# Minibinder design review: a 4Fe-4S dicluster domain-containing protein

Target, a 4Fe-4S dicluster domain-containing protein: MTNYGMVIDQERCIGCQACATSCMEENNVGLGQAWNRVLTEGGDNIETPAGSYPEDGGDGTGTMSMDFQPTACQHCENAPCVKVCPVNATYTRDDGIVEIDYDKCMGCRYCMAACPYNARVFNYDEPDHVPDEGTGNVPKRPQGVVEKCTFCSHRVEQDLDPACVDACPADARIFGDLDDEESTVSKYVNKYETHRLLEDLETKPSTYYVRGEMTPGRQRSGKELEGTEKKRQAVPDGGDDQ

Starting minibinder: DDELVDRVVRKVDDRFAGLFRIDPEEVLLDMRELVREAGVPDEDAHRITKRVIRELFRLLFRRLYFRRFFRRQ

Predicted complex (target, then binder):
Amino acid sequence: MTNYGMVIDQERCIGCQACATSCMEENNVGLGQAWNRVLTEGGDNIETPAGSYPEDGGDGTGTMSMDFQPTACQHCENAPCVKVCPVNATYTRDDGIVEIDYDKCMGCRYCMAACPYNARVFNYDEPDHVPDEGTGNVPKRPQGVVEKCTFCSHRVEQDLDPACVDACPADARIFGDLDDEESTVSKYVNKYETHRLLEDLETKPSTYYVRGEMTPGRQRSGKELEGTEKKRQAVPDGGDDQ
Amino acid sequence: DDELVDRVVRKVDDRFAGLFRIDPEEVLLDMRELVREAGVPDEDAHRITKRVIRELFRLLFRRLYFRRFFRRQ
Repeated sequence: MTNYGMVIDQERCIGCQACATSCMEENNVGLGQAWNRVLTEGGDNIETPAGSYPEDGGDGTGTMSMDFQPTACQHCENAPCVKVCPVNATYTRDDGIVEIDYDKCMGCRYCMAACPYNARVFNYDEPDHVPDEGTGNVPKRPQGVVEKCTFCSHRVEQDLDPACVDACPADARIFGDLDDEESTVSKYVNKYETHRLLEDLETKPSTYYVRGEMTPGRQRSGKELEGTEKKRQAVPDGGDDQ
Repeated sequence: DDELVDRVVRKVDDRFAGLFRIDPEEVLLDMRELVREAGVPDEDAHRITKRVIRELFRLLFRRLYFRRFFRRQ
């Protein structure tokens, strides 16, 4: 029984935007749209450097100015977007991927309001596309519907990793079957303390984040980060260098 | 293809030389344009652009690593 998920190792992530850029090209995402965003403290763009020196990092936790949070659809097991869809266009596949049937989507955007991760976008206008869609293995993006990260199901069905995983230069993203204890993603979740975004909302995200031994959500008071980064210096268990 | 990918990556990389800011849409549009200007046929453009993205960000990896280096020691 397959249950796809992703680990994002925030200790490895450098905020470079490779994942966002590759997602746009792979999925022909319309200009002005983003299915994956790299957030910093407060959800701001990383337009300014986040690698400030320790005395500039706020409360001295080491996480405020150095933490990047690539954020896309969490493919929740208990997905609010599935629950609110009046025409059942949004559904969960047997493999755990949350999908949108664009033939059913009426464009009401209730799912956008329901998603606590702001993971969904709406195609108000006909999205711009590469001129050579005929070479593309991804269809033109439809106007008038809601879209989001797809876990690159078109690649996954071909036994390939999502584009964001493939493009990450820091190898900070691991994708695979969370129900296969031999998968790299499962081994990662078992070896490190992980957290999921907004876990107390009980959406049951399928994307896990590794950020040392810190608790999920808000940053701790400035004291607990002492010593945590030393314990997560390497977790290679075979790698997925492609 | 490798020399082509390198040439395109260097042109895009030059844009980042004085700036730390990275806007993924701007990078993508620049890459698409340079791939087309290099004479890549339409049927290969998507494949080549995906490679250019990978190579560009691997080249930039060492530069951007400095942003995290002093906080994670």

All structures and binding effects described here came from computational prediction, and none was measured.

## 1. Arg71Gly

Arg71, near the end of the binder's third helix, only grazed the target's Gly62, Thr63, Ser65 and Met66. Predicted binding with Arg71Gly held, and the starting design remained the running best. Glycine made no steady contact, and in the shifted pose the binder's Arg68 left target Ile14. These peripheral contacts apparently contributed little.

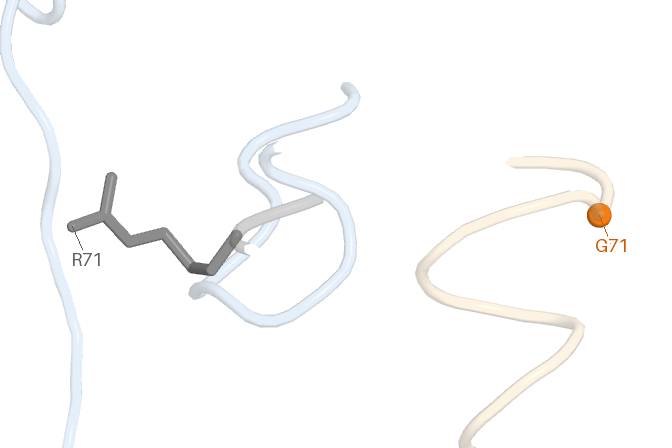
Arg71Gly, with the old binder laid onto the new pose, the old side chain gray and the new residue orange; target residues, blue in close-ups, are too distant to appear. Throughout, dashed lines are the polar contacts of just the one model drawn; some don't hold up in repeat predictions, and the text doesn't count them.

## 2. Phe57Tyr

Phe57, in the binder's third helix, packed against the target's Cys16, Gln17, Ala18 and Thr21. With Phe57Tyr, the binder was predicted to bind more readily, and this candidate became the running best.

Tyrosine kept that packing and added a hydrogen bond to target Thr21. The pose shifted, separating binder Ile22 from target Gln17 and binder Arg68 from target Ile14. The gain probably came from preserving the aromatic ring while offering a hydroxyl to a polar neighbor.

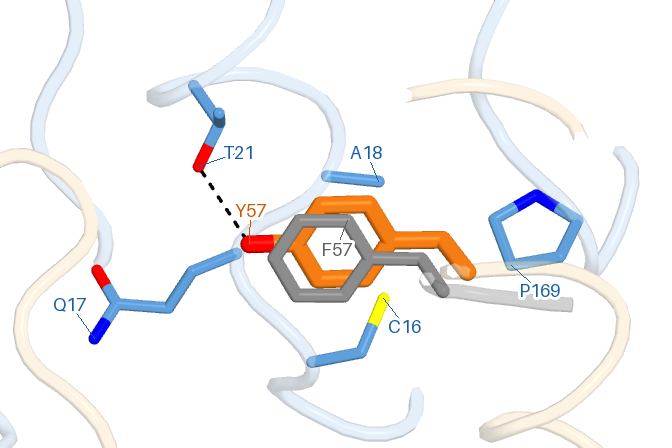
Phe57Tyr with target Cys16, Gln17, Ala18, Thr21 and Pro169.

## 3. Ile53Glu

Ile53, a helical turn before binder Tyr57, lay against the target's helical residues Thr21, Ser22 and Glu25. Ile53Glu sharply weakened predicted affinity and was dropped. No reliable pose emerged, so the new contacts were unknown. Glutamate would plausibly have sacrificed nonpolar packing while forcing a partly buried negative charge next to target Glu25.

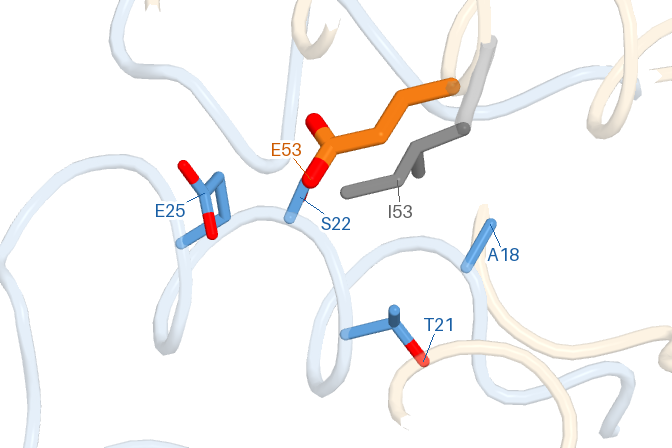
Ile53Glu laid onto the earlier design's pose, with target Ala18, Thr21, Ser22 and Glu25.

## 4. Glu43Ser

Glu43, early in the binder's third helix, made only marginal contact with target Asp132. Modelled binding with Glu43Ser was about the same, leaving the running best in place. Serine brushed target Thr135 instead. Removing an acid near another acid can help, but these were probably too loosely associated for it to matter.

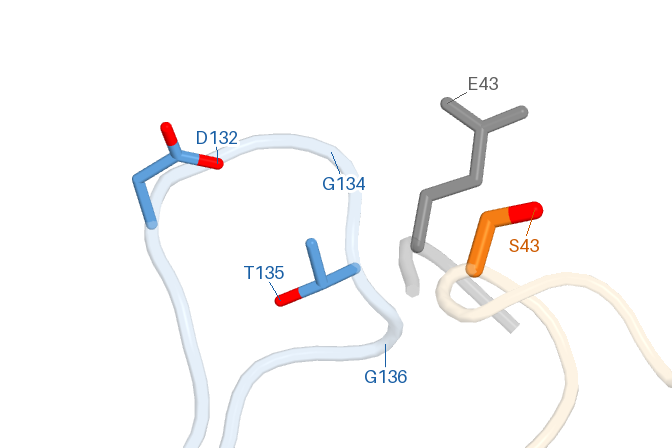
Glu43Ser with target Asp132, Gly134, Thr135 and Gly136.

## 5. Leu28Ile

Leu28, in the binder's second helix, packed against target Thr21, Met24 and Glu25. With Leu28Ile, the binder was expected to bind less readily, and leucine was retained.

Isoleucine reached the same residues, but the pose moved. Binder Ile22 and Arg32 gained hydrogen bonds to target Gln17 and His129, and binder Val27 met target Thr21. Meanwhile binder His46, Ile53 and Leu64 lost packing on target Glu26, Ser22 and Ile14, respectively. Isoleucine branches closer to the backbone than leucine, and that shape may have seated the helices less well.

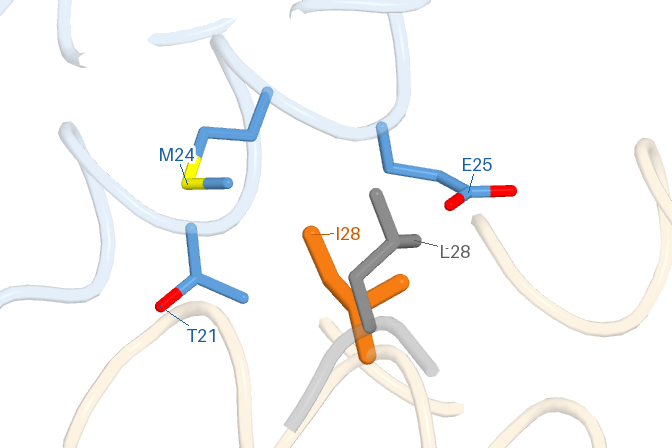
Leu28Ile with target Thr21, Met24 and Glu25.

## 6. Phe69Arg

Phe69, near the binder's C-terminus, had no stable contact with the target. Phe69Arg left computed affinity essentially unchanged and was not kept. Arginine found no partner either, which likely explained the indifference. Elsewhere, binder Arg32 gained a hydrogen bond to target His129 and binder Arg54 a salt bridge to target Asp241, while binder Leu64 left target Cys16.

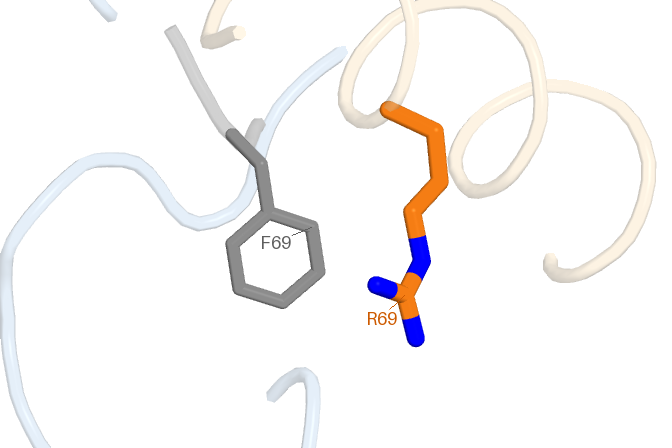
Phe69Arg, with the old binder laid onto the new pose and no target residue near enough to draw.

## 7. Phe70Leu

The binder's neighboring Phe70 rested on target Pro54 and Met64. Predicted binding with Phe70Leu held, and the running best stood. The smaller leucine made no lasting contact, and binder Leu64 slipped off target Cys16. Losing the aromatic packing at no evident cost suggested that this end of the helix was not an anchor.

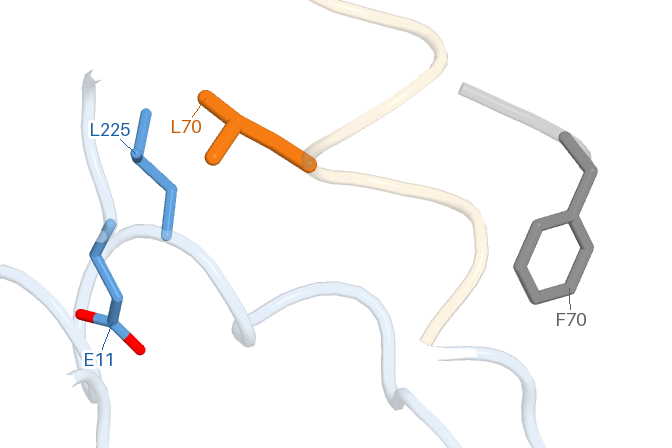
Phe70Leu, with the old binder laid onto the new pose, beside target Glu11 and Leu225.

## 8. Arg54Asn

Arg54, in the binder's third helix, formed a salt bridge with target Asp166 and a hydrogen bond to its backbone. With Arg54Asn, the binder was predicted to bind much as before, so arginine stayed.

The shorter, neutral asparagine packed on target Ala167. Binder Arg58 picked up a hydrogen bond to the Asp166 backbone, binder His46 gained one to the target's Glu25 backbone, and binder Leu64 left target Cys16. The new bonds may have compensated for the lost charge pair.

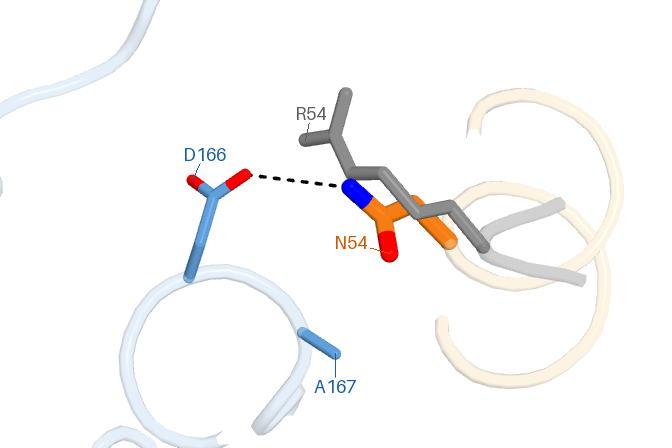
Arg54Asn with target Asp166 and Ala167.

## 9. Val27Thr

Val27, in the binder's second helix, had no consistent target contact. Val27Thr improved predicted affinity, and the candidate, now Val27Thr + Phe57Tyr, became the running best.

Threonine, similar to valine in shape but more polar, only skimmed target Thr21, too little to explain the result directly. In the shifted pose, binder Phe20 packed on target Cys16, and binder Arg58 hydrogen-bonded to the backbone of target Asp166 and Ala167. Binder Leu64 lost target Ile14 and Cys16. The benefit may therefore have come from how the whole binder settled.

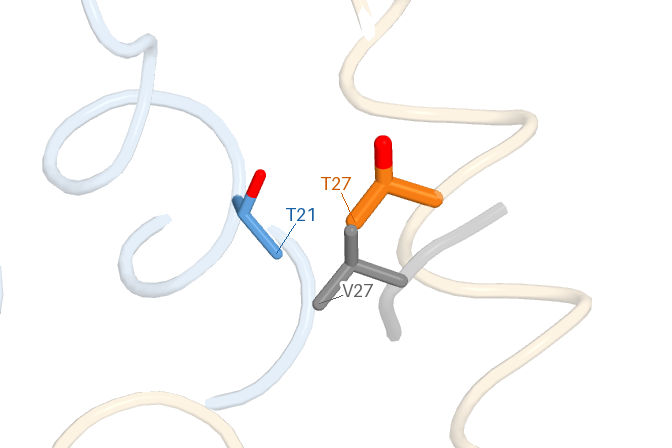
Val27Thr with target Thr21.

## 10. Phe69Arg

Binder Phe69 still lacked a steady partner in the new running best. Modelled binding with Phe69Arg again held, and the substitution was set aside. Arg69 remained unengaged, although binder Arg71 formed a salt bridge with target Glu55. Such an exposed charge pair was probably worth little in competition with water.

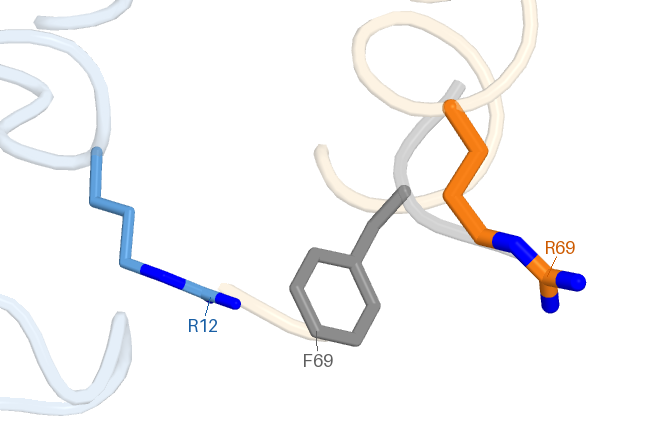
Phe69Arg with target Arg12.

## 11. Leu28Glu

Binder Leu28 still sat against target Thr21, Met24 and Glu25. With Leu28Glu, the binder was predicted to bind far less readily, and the candidate was discarded. It yielded no trustworthy pose. A carboxylate would likely have been a poor partner for the nonpolar Met24 and been repelled by Glu25, compounding the loss of leucine's fit.

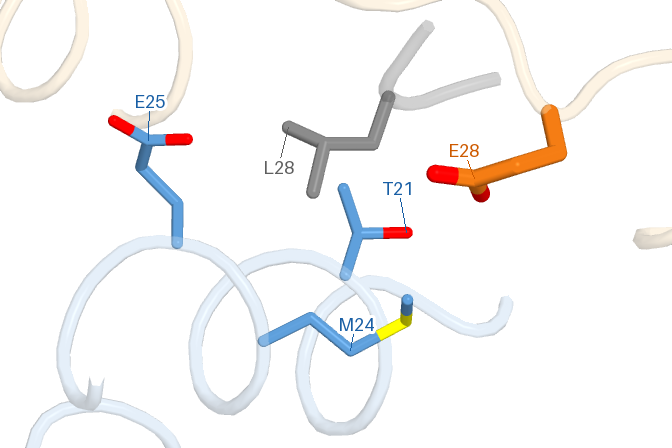
Leu28Glu laid onto the earlier design's pose, with target Thr21, Met24 and Glu25.

## 12. Asp2Ala

Asp2, at the start of the binder's first helix, made no persistent target contact. Asp2Ala left expected affinity about where it was and was not carried forward. Alanine was equally uninvolved, so the charge at this position seemed unimportant to the interface.

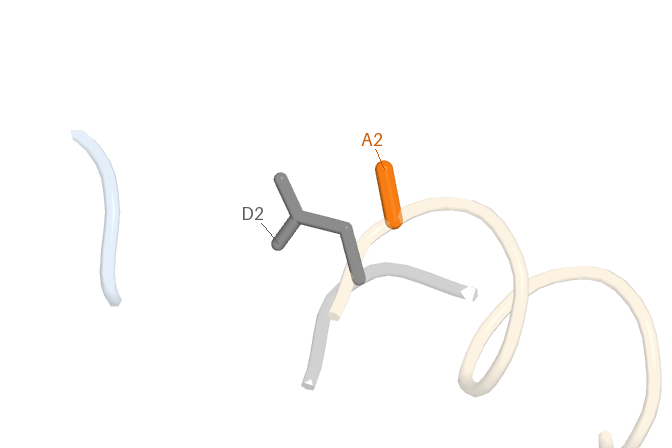
Asp2Ala, with no target residue close enough to be shown.

## 13. Arg72Pro

Arg72, the binder's penultimate residue, had no steady hold on the target. Computed binding with Arg72Pro stayed level, and the running best was unchanged. Proline also made no stable contact, while binder Ile22 met target Thr48 and binder Leu64 returned to target Ile14. Proline usually disrupts a helix, but here there was presumably little helix left to disturb.

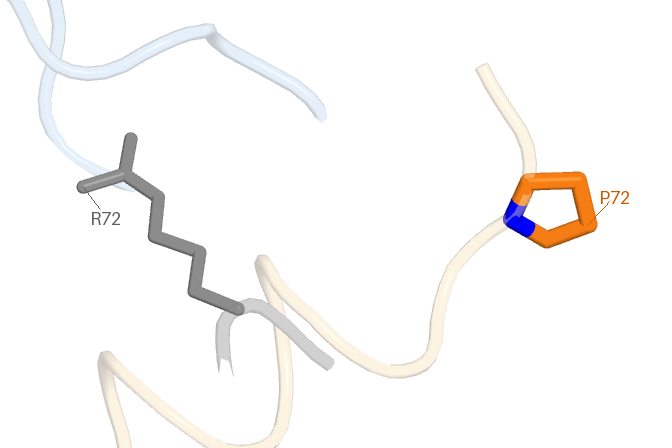
Arg72Pro, with the old binder laid onto the new pose and no target residue within drawing range.

## 14. Leu64Ile

Leu64, late in the binder's third helix, no longer touched the target consistently. With Leu64Ile, the binder was predicted to bind about as before, and leucine stayed. Isoleucine lightly touched target Ile14 and Ala50, and binder Ile22 packed on target Ile46. Unlike position 28, this site was probably too loosely packed for branching to matter.

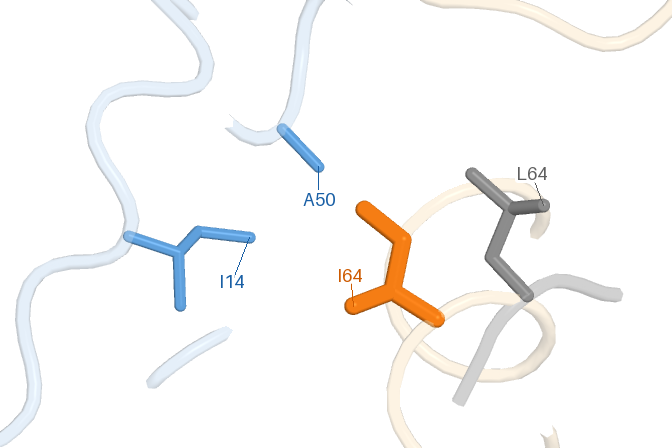
Leu64Ile with target Ile14 and Ala50.

## 15. Arg72Gln

Binder Arg72 remained without a regular partner. Arg72Gln had no clear effect on predicted affinity and was not adopted. Glutamine formed no steady contact either. Together with the proline candidate, this suggested that the position needed neither a positive charge nor a particular shape.

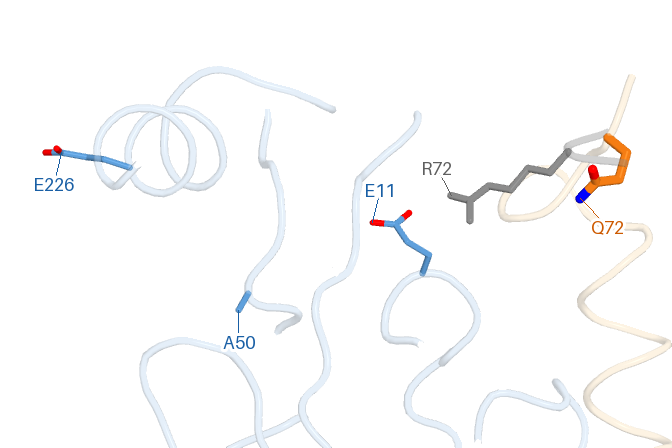
Arg72Gln with target Glu11, Ala50 and Glu226.

## 16. Leu28Met

This candidate changed binder Leu28, still packed on target Thr21, Met24 and Glu25, to methionine. Predicted binding with Leu28Met worsened, and the running best stood.

Methionine kept Met24 and Glu25 but lost Thr21, which binder Thr27 now packed against. Binder Ile22 reached target Thr48, and binder Arg54 bonded to the target's Asp166 backbone, while binder Arg58 lost its bond to the Ala167 backbone. Since both isoleucine and the flexible, unbranched methionine fell short, the site appeared to need leucine's shape as well as its hydrophobicity.

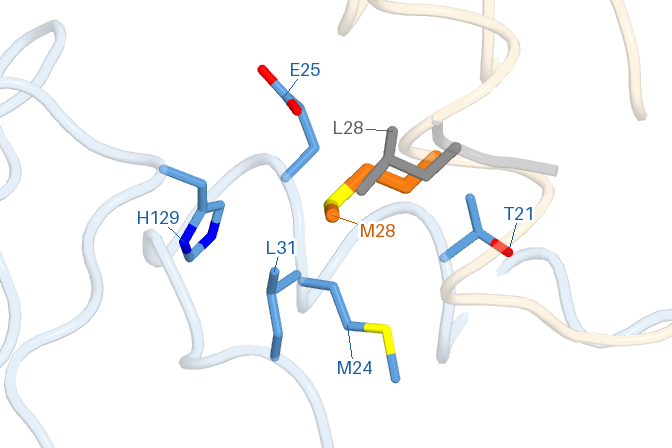
Leu28Met, with the old binder laid onto the new pose, beside target Thr21, Met24, Glu25, Leu31 and His129.

## 17. Leu29Asn

Leu29, in the binder's second helix, packed against Leu31 in a target loop. With Leu29Asn, the binder was expected to bind much as before, and the substitution was not kept. The polar asparagine made only glancing contact with Leu31. The original leucine pairing therefore seemed dispensable, perhaps because it lay at the rim of the interface.

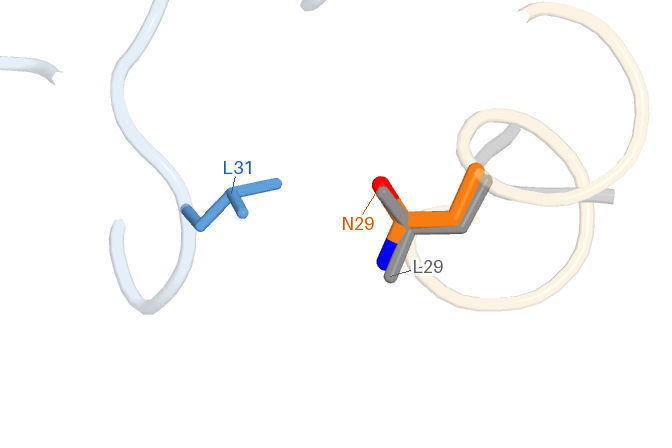
Leu29Asn with target Leu31.

## 18. Lys50Met

Lys50, in the binder's third helix, packed on and formed a salt bridge with target Glu26, but also lay near the positively charged target Arg155. Lys50Met left modelled affinity about the same, and lysine was retained.

Methionine packed on target Glu25 and Glu26, and binder Arg54 lost its salt bridge to target Asp166. Added packing and relief from like-charge repulsion may have balanced the lost attractions.

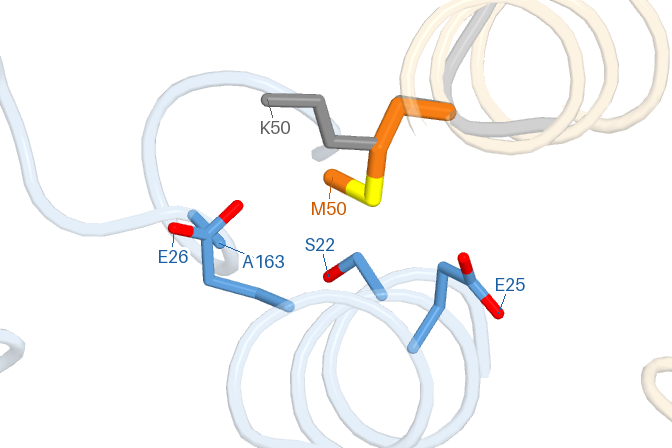
Lys50Met with target Ser22, Glu25, Glu26 and Ala163.

## The final design and what the target wants

The best design overall was Val27Thr + Phe57Tyr. It had a confidently modelled interface and was predicted to bind better than the starting design.

Final minibinder: DDELVDRVVRKVDDRFAGLFRIDPEETLLDMRELVREAGVPDEDAHRITKRVIRELYRLLFRRLYFRRFFRRQ

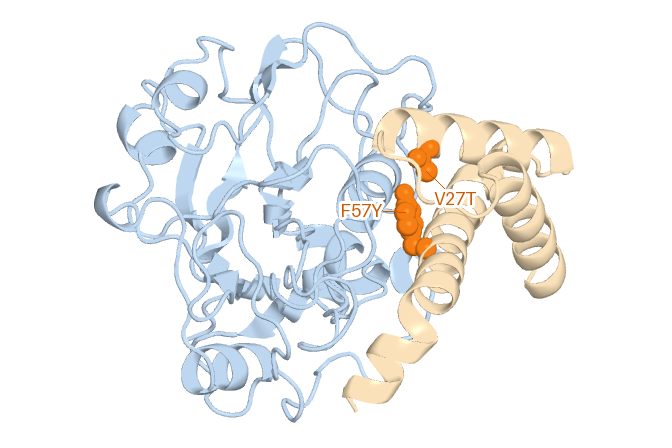
The final complex, with the target pale blue, the binder pale orange and the side chains changed from the start as orange spheres.

The predictions favored close packing by the binder's second and third helices against the target's Cys16 to Glu26 stretch, especially around Thr21, Met24 and Glu25. Binder position 28 did best with leucine. Position 53 favored isoleucine over glutamate, the only alternative tried. Position 57 favored tyrosine, whose ring packed on the target while its hydroxyl could bond to Thr21. Threonine was preferred to valine at position 27, possibly through its effect on the pose.

Other binder residues supported this core in the model, although they were never substituted. Phe20, Pro24 and Phe61 supplied nonpolar packing, the last against target Ile14, Pro169 and Ala170. Binder Glu25 bonded to the target's Gly32 backbone, Arg32 and His46 engaged target Glu25, and Arg58 bonded to the target backbone from Asp166 to Cys168.

Binder positions 2, 29, 43, 50, 54, 64 and 69 to 72 tolerated the substitutions tried without a clear predicted gain, even when salt bridges were lost. The predictions argued against reshaping Leu28, even conservatively, and most strongly against placing a negative charge at binder position 28 or 53, beside the target's Glu25.